# Binder mutations at the NapD interface

The target is the chaperone NapD from Gammaproteobacteria.

Target sequence: MTEILHIASFIVRHREPGASALDDFLTGAPQMQCVARADGRSIVLCEGESETELMQAIDALQALQGVLGVSLVYHHAEPRDELLQEIEP

Starting minibinder: SPQEILRSLSKKEAEKVFNKAAEELFKEYNVNGEKIVKFLGKSGPIKRIHYVLAAEIIMKTLEALKGLSPKEAEKIVEKALKKAIKELQ

The two are predicted to dock like this:
Amino acid sequence: MTEILHIASFIVRHREPGASALDDFLTGAPQMQCVARADGRSIVLCEGESETELMQAIDALQALQGVLGVSLVYHHAEPRDELLQEIEP
Amino acid sequence: SPQEILRSLSKKEAEKVFNKAAEELFKEYNVNGEKIVKFLGKSGPIKRIHYVLAAEIIMKTLEALKGLSPKEAEKIVEKALKKAIKELQ
């Protein structure tokens, strides 16, 4: 049975002080990383072993002080098993 | 499409082309493609599929942060990849 790896990105909408709360939270969350920020919005990548873990990540982000909302903007799930072997061109 | 371009390259070529395009996209749009690839490949060797996924994430990030349509975001990433190919030949 092949394990499924979930990769998601979230848009986190926040007030200016919310950026610091988000950055502090991410320091302790190696499964997540901020990859872009502009105008009170941050794009956070997340890796998880299940949709439940992704939903837990959303809930945790929404609970941060200064966060106005969190939305899923990208989701990819794939088997972890060395994958579809790339065929060299 | 960016995905088709990256899939047509060898792993070595995809790495060089993506990294050059990502530098330009980071400079112009503040989207850190190098950071995205490092996150995707953090548990093992970086594969060509990681560059394909990173391009998808960059496109979604441009849509979310710059208010671009999917076609506009696709054109931006595709142009950067094609420019990188030309400059590396």

All structures here are computed, and every effect reflects a model's scoring of the predicted interface rather than a measurement.

## The face of NapD's strands

The first mutant is I36L + K42R + I49P + L65N. The original side chains meet NapD at Val35 and Leu45 (Ile36), Glu47 (Lys42), Leu83 (Ile49), and Ala36, Arg41 and Ile43 (Leu65). Predicted binding is far weaker, so the start remains the best design so far. Leu36 keeps its partners, but Arg42 forms no salt bridge, Pro49 disengages and Asn65 retains only Ile43. Lost hydrophobic contact and a helical proline may both contribute.

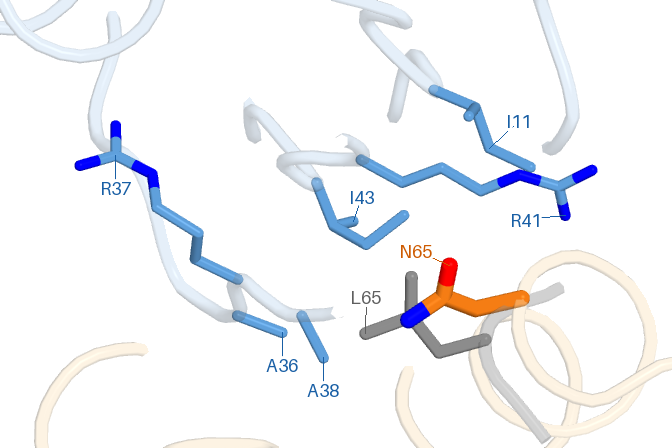
L65N near target Ala36, Arg41 and Ile43, with the old side chain gray, the new one orange and target residues blue. Only one of the repeated predictions is pictured each time, with dashes for its possible hydrogen bonds; only those that persist from model to model count as bonds in the text.

I36M alone changes the helix 3 residue resting on NapD's Val35 and Leu45. It ranks about level and is not kept. Methionine reaches both partners, probably because its flexible, nonpolar chain adapts to the space.

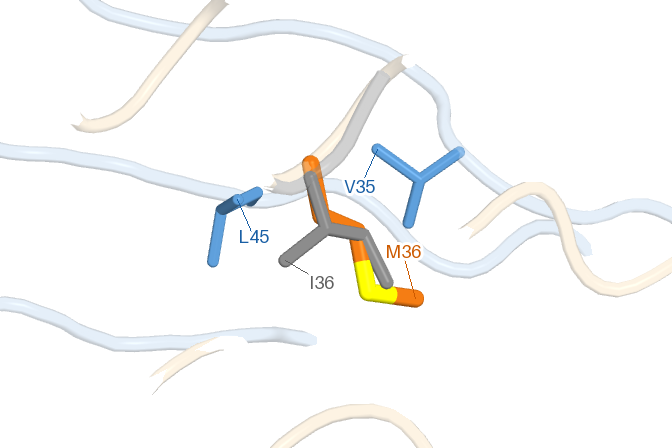
I36M beside target Val35 and Leu45.

I36L puts isoleucine's isomer at that same Val35 and Leu45 contact. This mutation is expected to hurt. Leucine touches both target residues too, so the contacts do not explain the drop; its different branching may fit less comfortably.

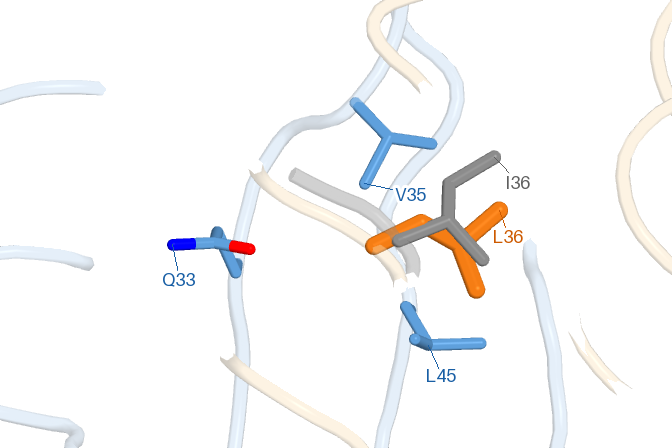
I36L with target Gln33, Val35 and Leu45.

F39H replaces the helix 3 ring spanning NapD's Gln31 to Gln33 and Leu45 to Glu47. Predicted binding is essentially unchanged, and Phe39 stays. Histidine gives up target Gln33 and Cys46 but hydrogen-bonds to the Gln31 backbone, which may offset its smaller footprint.

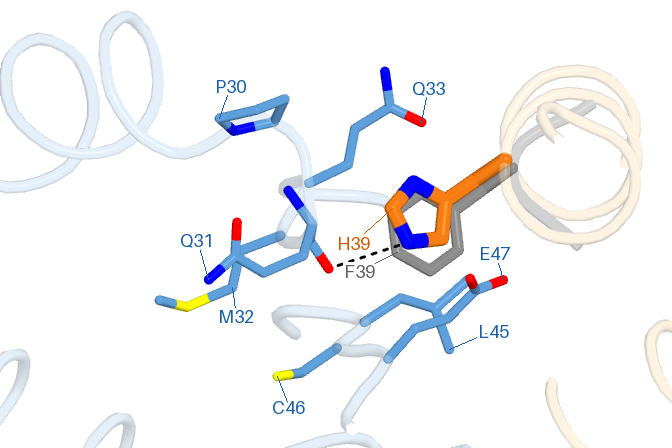
F39H among target Gln31, Met32, Gln33, Leu45 and Glu47.

L65V shortens the helix 4 residue that lies against NapD's Ala36, Arg41 and Ile43 and hydrogen-bonds through its backbone to Arg41. The mutant ranks worse. Valine contacts target Ala38 and Ile43 but loses Ala36 and Arg41, suggesting that this pocket needs reach as well as hydrophobicity.

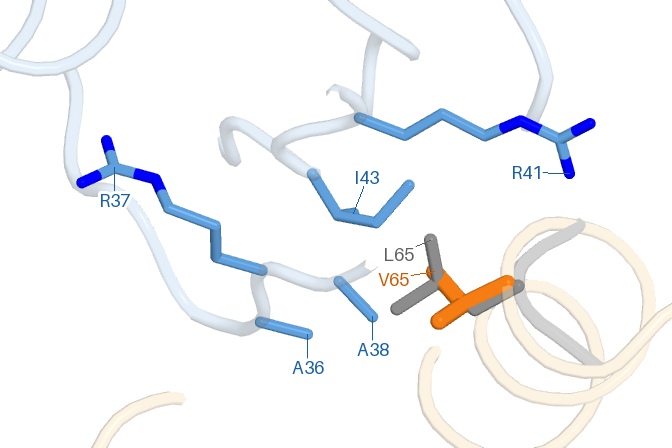
L65V near target Ala36, Ala38, Arg41 and Ile43.

## The strands and the C-terminal tail

In S8P + K35P + R48Y + L53G, binder Ser8 is off the interface, Lys35 meets NapD's Gln33 and the Cys34 backbone, Arg48 pairs with Glu86, and Leu53 touches His76. The result is far inferior by the score, and the model cannot place the binder reliably. Prolines and glycine in helices could disrupt the fold, while tyrosine cannot form the salt bridge.

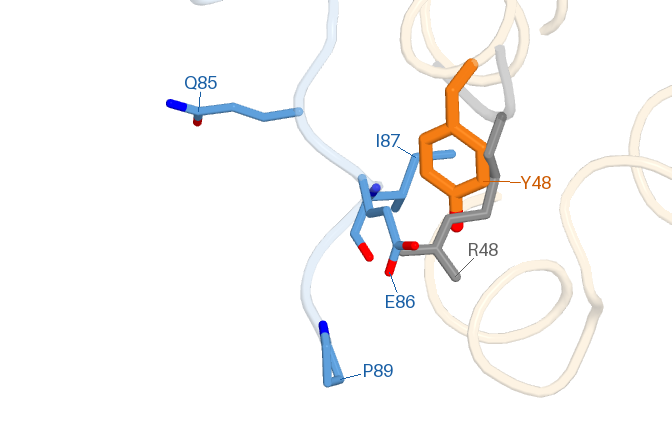
R48Y by target Gln85, Glu86 and Ile87.

L65E brings a negative charge to the binder position nestled among NapD's Ala36, Arg41 and Ile43. It is predicted to bind more weakly. Glutamate only grazes target Ala38, Arg41 and Ile43 and forms no salt bridge, so nothing appears to repay the lost nonpolar packing.

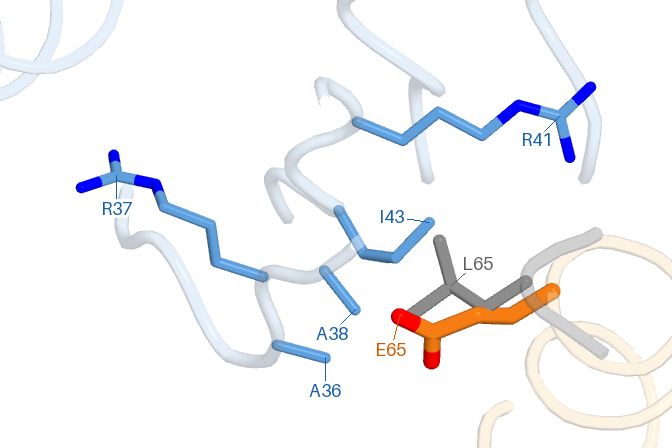
L65E near target Ala38, Arg41 and Ile43.

F39M + R48D + I49F + L65R alters the binder's ring over NapD's Gln31 and Leu45, its salt bridge to Glu86, its Leu83 contact and its leucine by Ile43. This ranks far worse, with no dependable binding arrangement. Charge repulsion is plausible, since Asp48 could face target Glu86 and Arg65 target Arg41, but neither is tested alone.

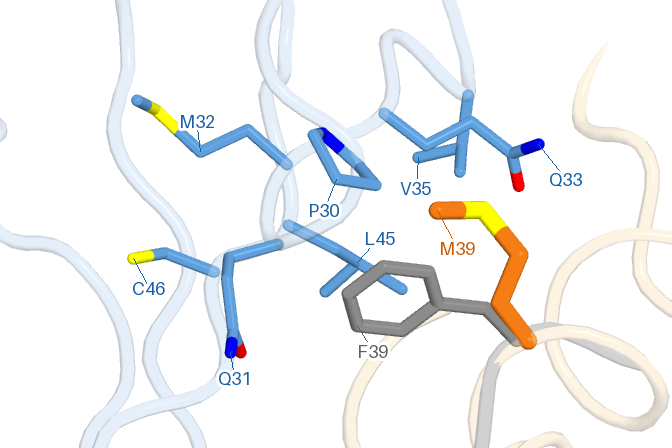
F39M overlaid on the starting design's pose, near target Gln31, Gln33 and Leu45.

S8W + K35Q + L40Y + L65F replaces the binder's noncontacting Ser8, Lys35 by NapD's Gln33, Leu40 against Ile7, and Leu65 against Ala36, Arg41 and Ile43. Predicted binding falls sharply. Gln35 and Tyr40 keep their partners, and Phe65 trades target Ala36 for Arg37 and Ala38. Binder Lys42 loses its salt bridge to Glu47, perhaps because the bulky rings alter the fit, though the contacts leave so large a drop unexplained.

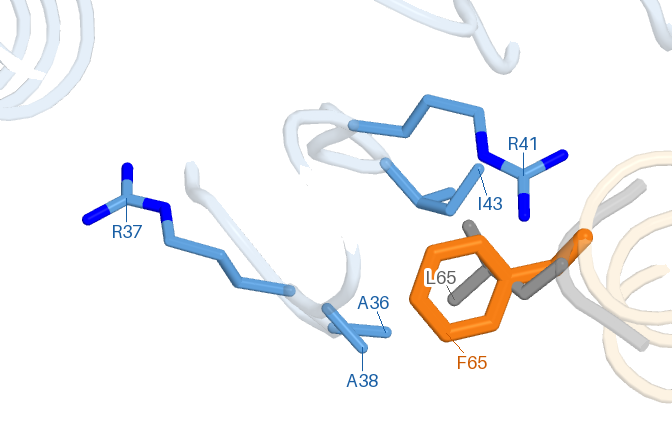
L65F among target Arg37, Ala38, Arg41 and Ile43.

K35R + K47R + E56M + K60R changes binder lysines touching NapD's Gln33, Glu82 backbone and Tyr74, respectively, plus a glutamate hydrogen-bonded to Tyr74. The combination is expected to hurt. The arginines preserve the lysines' contacts, whereas Met56 leaves Tyr74 altogether. That lost interaction is the likeliest cause, although it is not isolated.

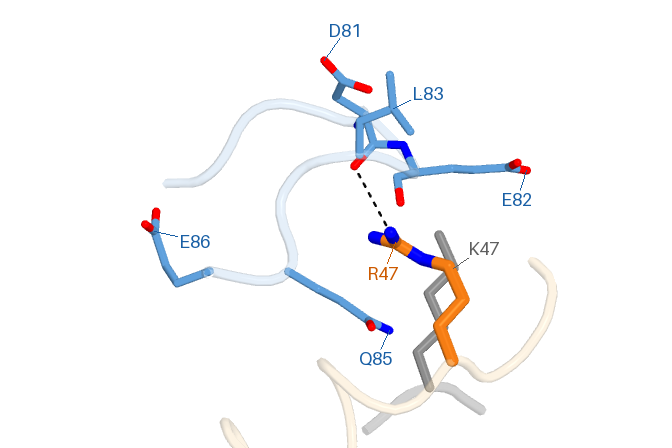
K47R beside target Glu82, Leu83 and Glu86.

F39G + I49L + L53E + I57E replaces the binder's ring over NapD's Gln31 and Leu45, along with its contacts to Leu83 (Ile49), His76 (Leu53), and Leu45 and Tyr74 (Ile57). The mutant is predicted to bind far more weakly. The binder shifts, Gly39 scarcely reaches the target, Leu49 disengages, Glu53 approaches NapD's like-charged Glu78, and Glu57 loses Leu45. Stripping nonpolar cover while adding acids probably undermines the interface's center.

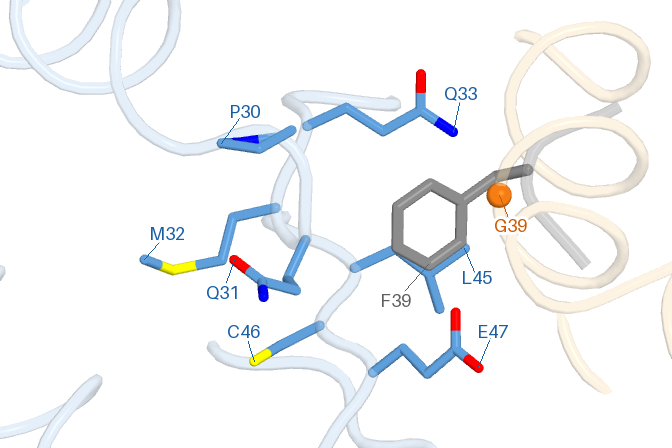
F39G near target Gln33, Leu45 and Glu47.

S10A changes a binder loop residue with no lasting hold on NapD. The score hardly moves, and serine stays. Alanine also remains out of contact, consistent with a neutral position.

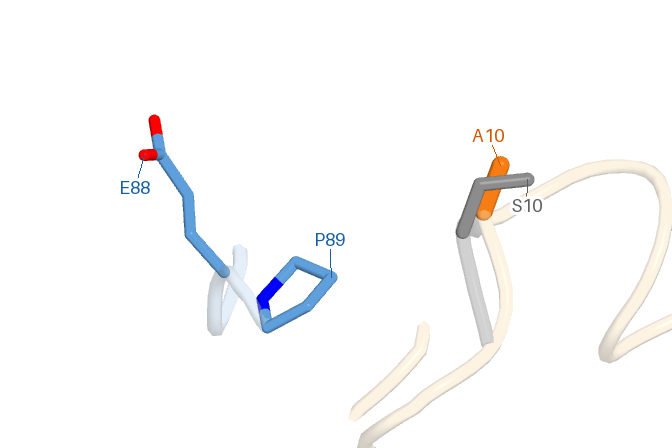
S10A with target Glu88 and Pro89.

## The rim around NapD's Glu47 and Ala38

In E34L + K35A + K42R + S43R, binder Glu34 and Ser43 have no target partners, Lys35 meets NapD's Gln33 and Cys34, and Lys42 pairs with Glu47. Predicted binding is stronger, making this the best design so far. Leu34 stays off the interface and Ala35 only brushes Gln33, but Arg42 and Arg43 both form salt bridges to Glu47. The added pairing may outweigh Arg43's proximity to the target's positive Arg80, though no single mutation can be credited.

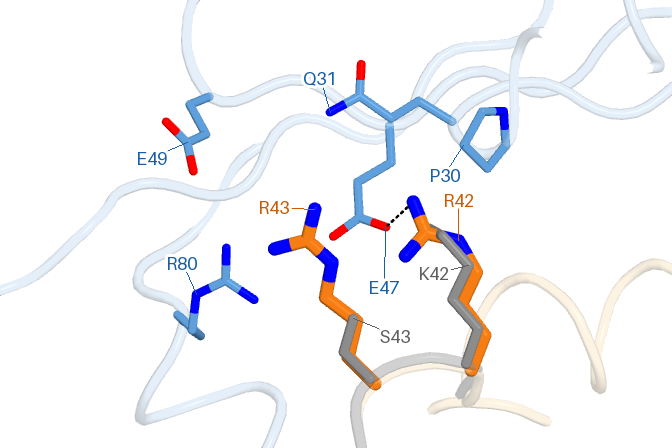
S43R and K42R around target Glu47, Glu49 and Arg80.

On that background, K66Y replaces a helix 4 lysine that only skims NapD's Ala38. It ranks better and becomes the best design so far. Tyrosine settles against Ala38, and binder Val31 gains contact with target Ala36. A broad ring likely covers this small nonpolar residue better than a flexible, charged chain does.

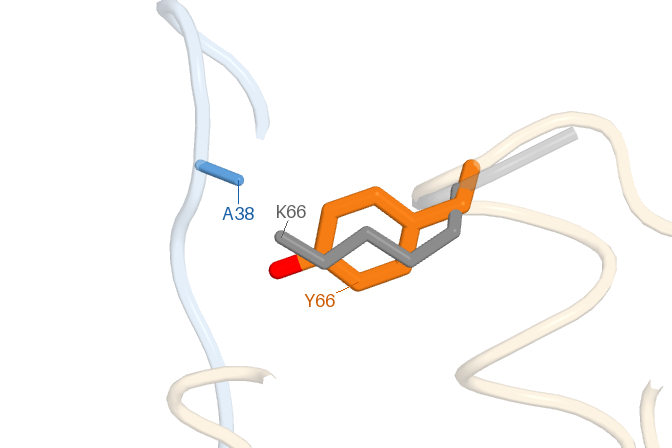
K66Y beside target Ala38.

F39L + R43K + K47E + K60R changes the binder's ring over NapD's Gln31 and Leu45, Arg43's bridge to Glu47, Lys47's hold on Leu84 to Glu86, and Lys60's contact with Tyr74. It is neither superior nor inferior by the score and is set aside. Leu39 covers less, Lys43 switches to target Glu49, binder Glu47 touches Ile87, and Arg60 keeps Tyr74. New contacts elsewhere, including binder Ile49 with target Leu83, may balance the losses.

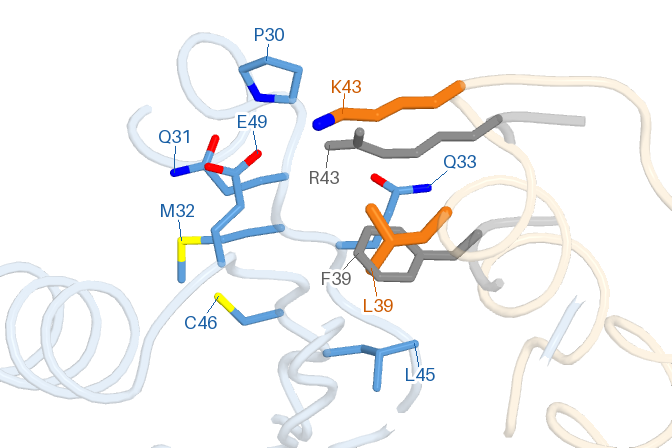
F39L and R43K near target Gln31, Leu45 and Glu49.

A35E + R42I + P45A + K47R replaces binder Ala35, lightly touching NapD's Gln33 and Val35; Arg42, paired with Glu47; the noncontacting Pro45; and Lys47, lying along Leu84 to Glu86. This mutant ranks worse. Glu35 and Ala45 add no partners, Ile42 cannot form a salt bridge, and Arg47 holds only Leu84. The missing charge pair and reduced tail contact are both plausible causes.

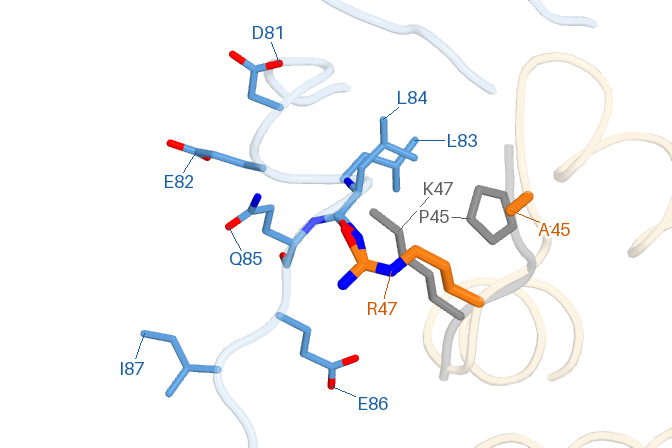
K47R and P45A near target Leu84, Gln85 and Glu86.

G67D adds an acid at a binder loop position that has no target partner. Predicted binding stays about the same, so glycine is retained. Aspartate does form a salt bridge with NapD's Arg41, but a pair at the rim may gain little over contact with water.

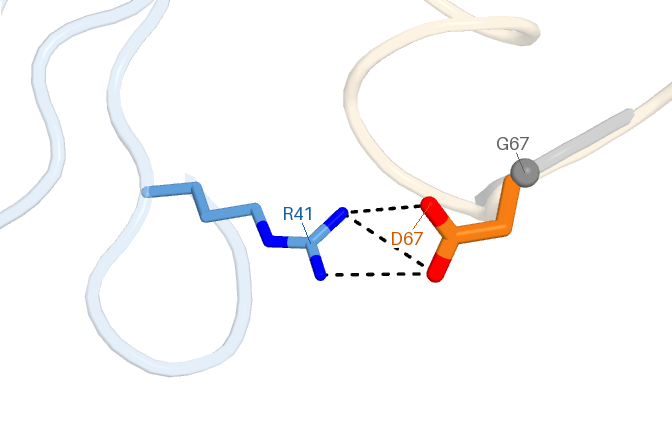
G67D beside target Arg41.

N32D + F39L + K47Q + L65V alters binder Asn32, backbone-bonded to NapD's Val35; Phe39, over Gln31 and Leu45; Lys47, along the tail; and Leu65, against Ala36, Arg41 and Ile43. It is inferior by the score and is dropped. Asp32 keeps the backbone bond, but Leu39 loses target Met32 and Glu47, Gln47 just grazes Leu84, and Val65 packs only against Ile43. L65V also ranks worse alone, making it a likely contributor.

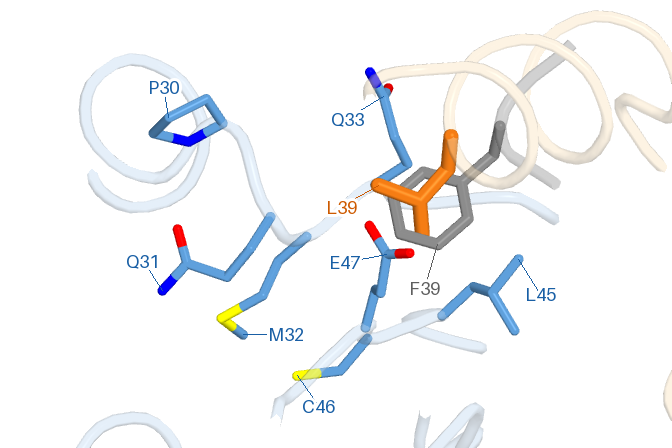
F39L among target Gln31, Gln33, Leu45 and Cys46.

## The whole interface

The best design overall carries E34L + K35A + K42R + S43R + K66Y. It ranks better than the start, and its interface is predicted with confidence.

Final sequence: SPQEILRSLSKKEAEKVFNKAAEELFKEYNVNGLAIVKFLGRRGPIKRIHYVLAAEIIMKTLEALYGLSPKEAEKIVEKALKKAIKELQ

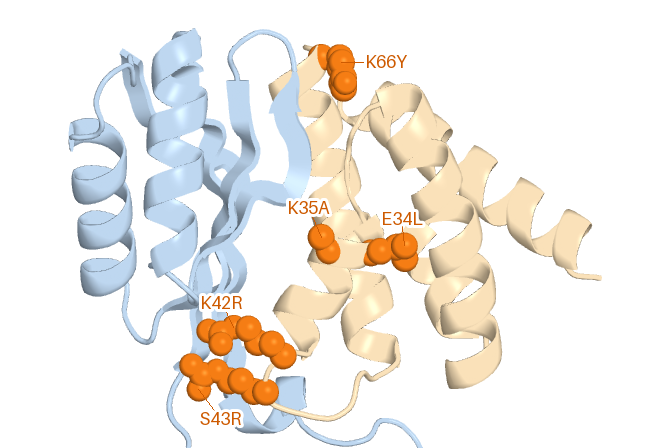
The final complex, with NapD pale blue, the binder pale orange and side chains that differ from the start as orange spheres.

The predictions favor nonpolar cover across NapD's strands. Binder Ile36, Phe39 and Ile57 surround target Leu45, while Leu40 meets Ile7 and Leu53 meets His76. Position 36 accepts isoleucine or methionine better than leucine, and position 39 accepts a phenylalanine or histidine ring. Position 65 prefers leucine to valine or glutamate against target Ala36, Arg41 and Ile43, and position 66 prefers tyrosine to lysine over Ala38.

On evidence from combined mutations, the predictions also favor positive residues at binder positions 42 and 43 near NapD's Glu47, and a hydrogen-bonding glutamate at 56 for Tyr74. An extra salt bridge to target Arg41 brings no predicted benefit. Avoid shortening Leu65 or making it acidic, and be wary of helical prolines and glycines, charges in the nonpolar center, and several bulky replacements at once.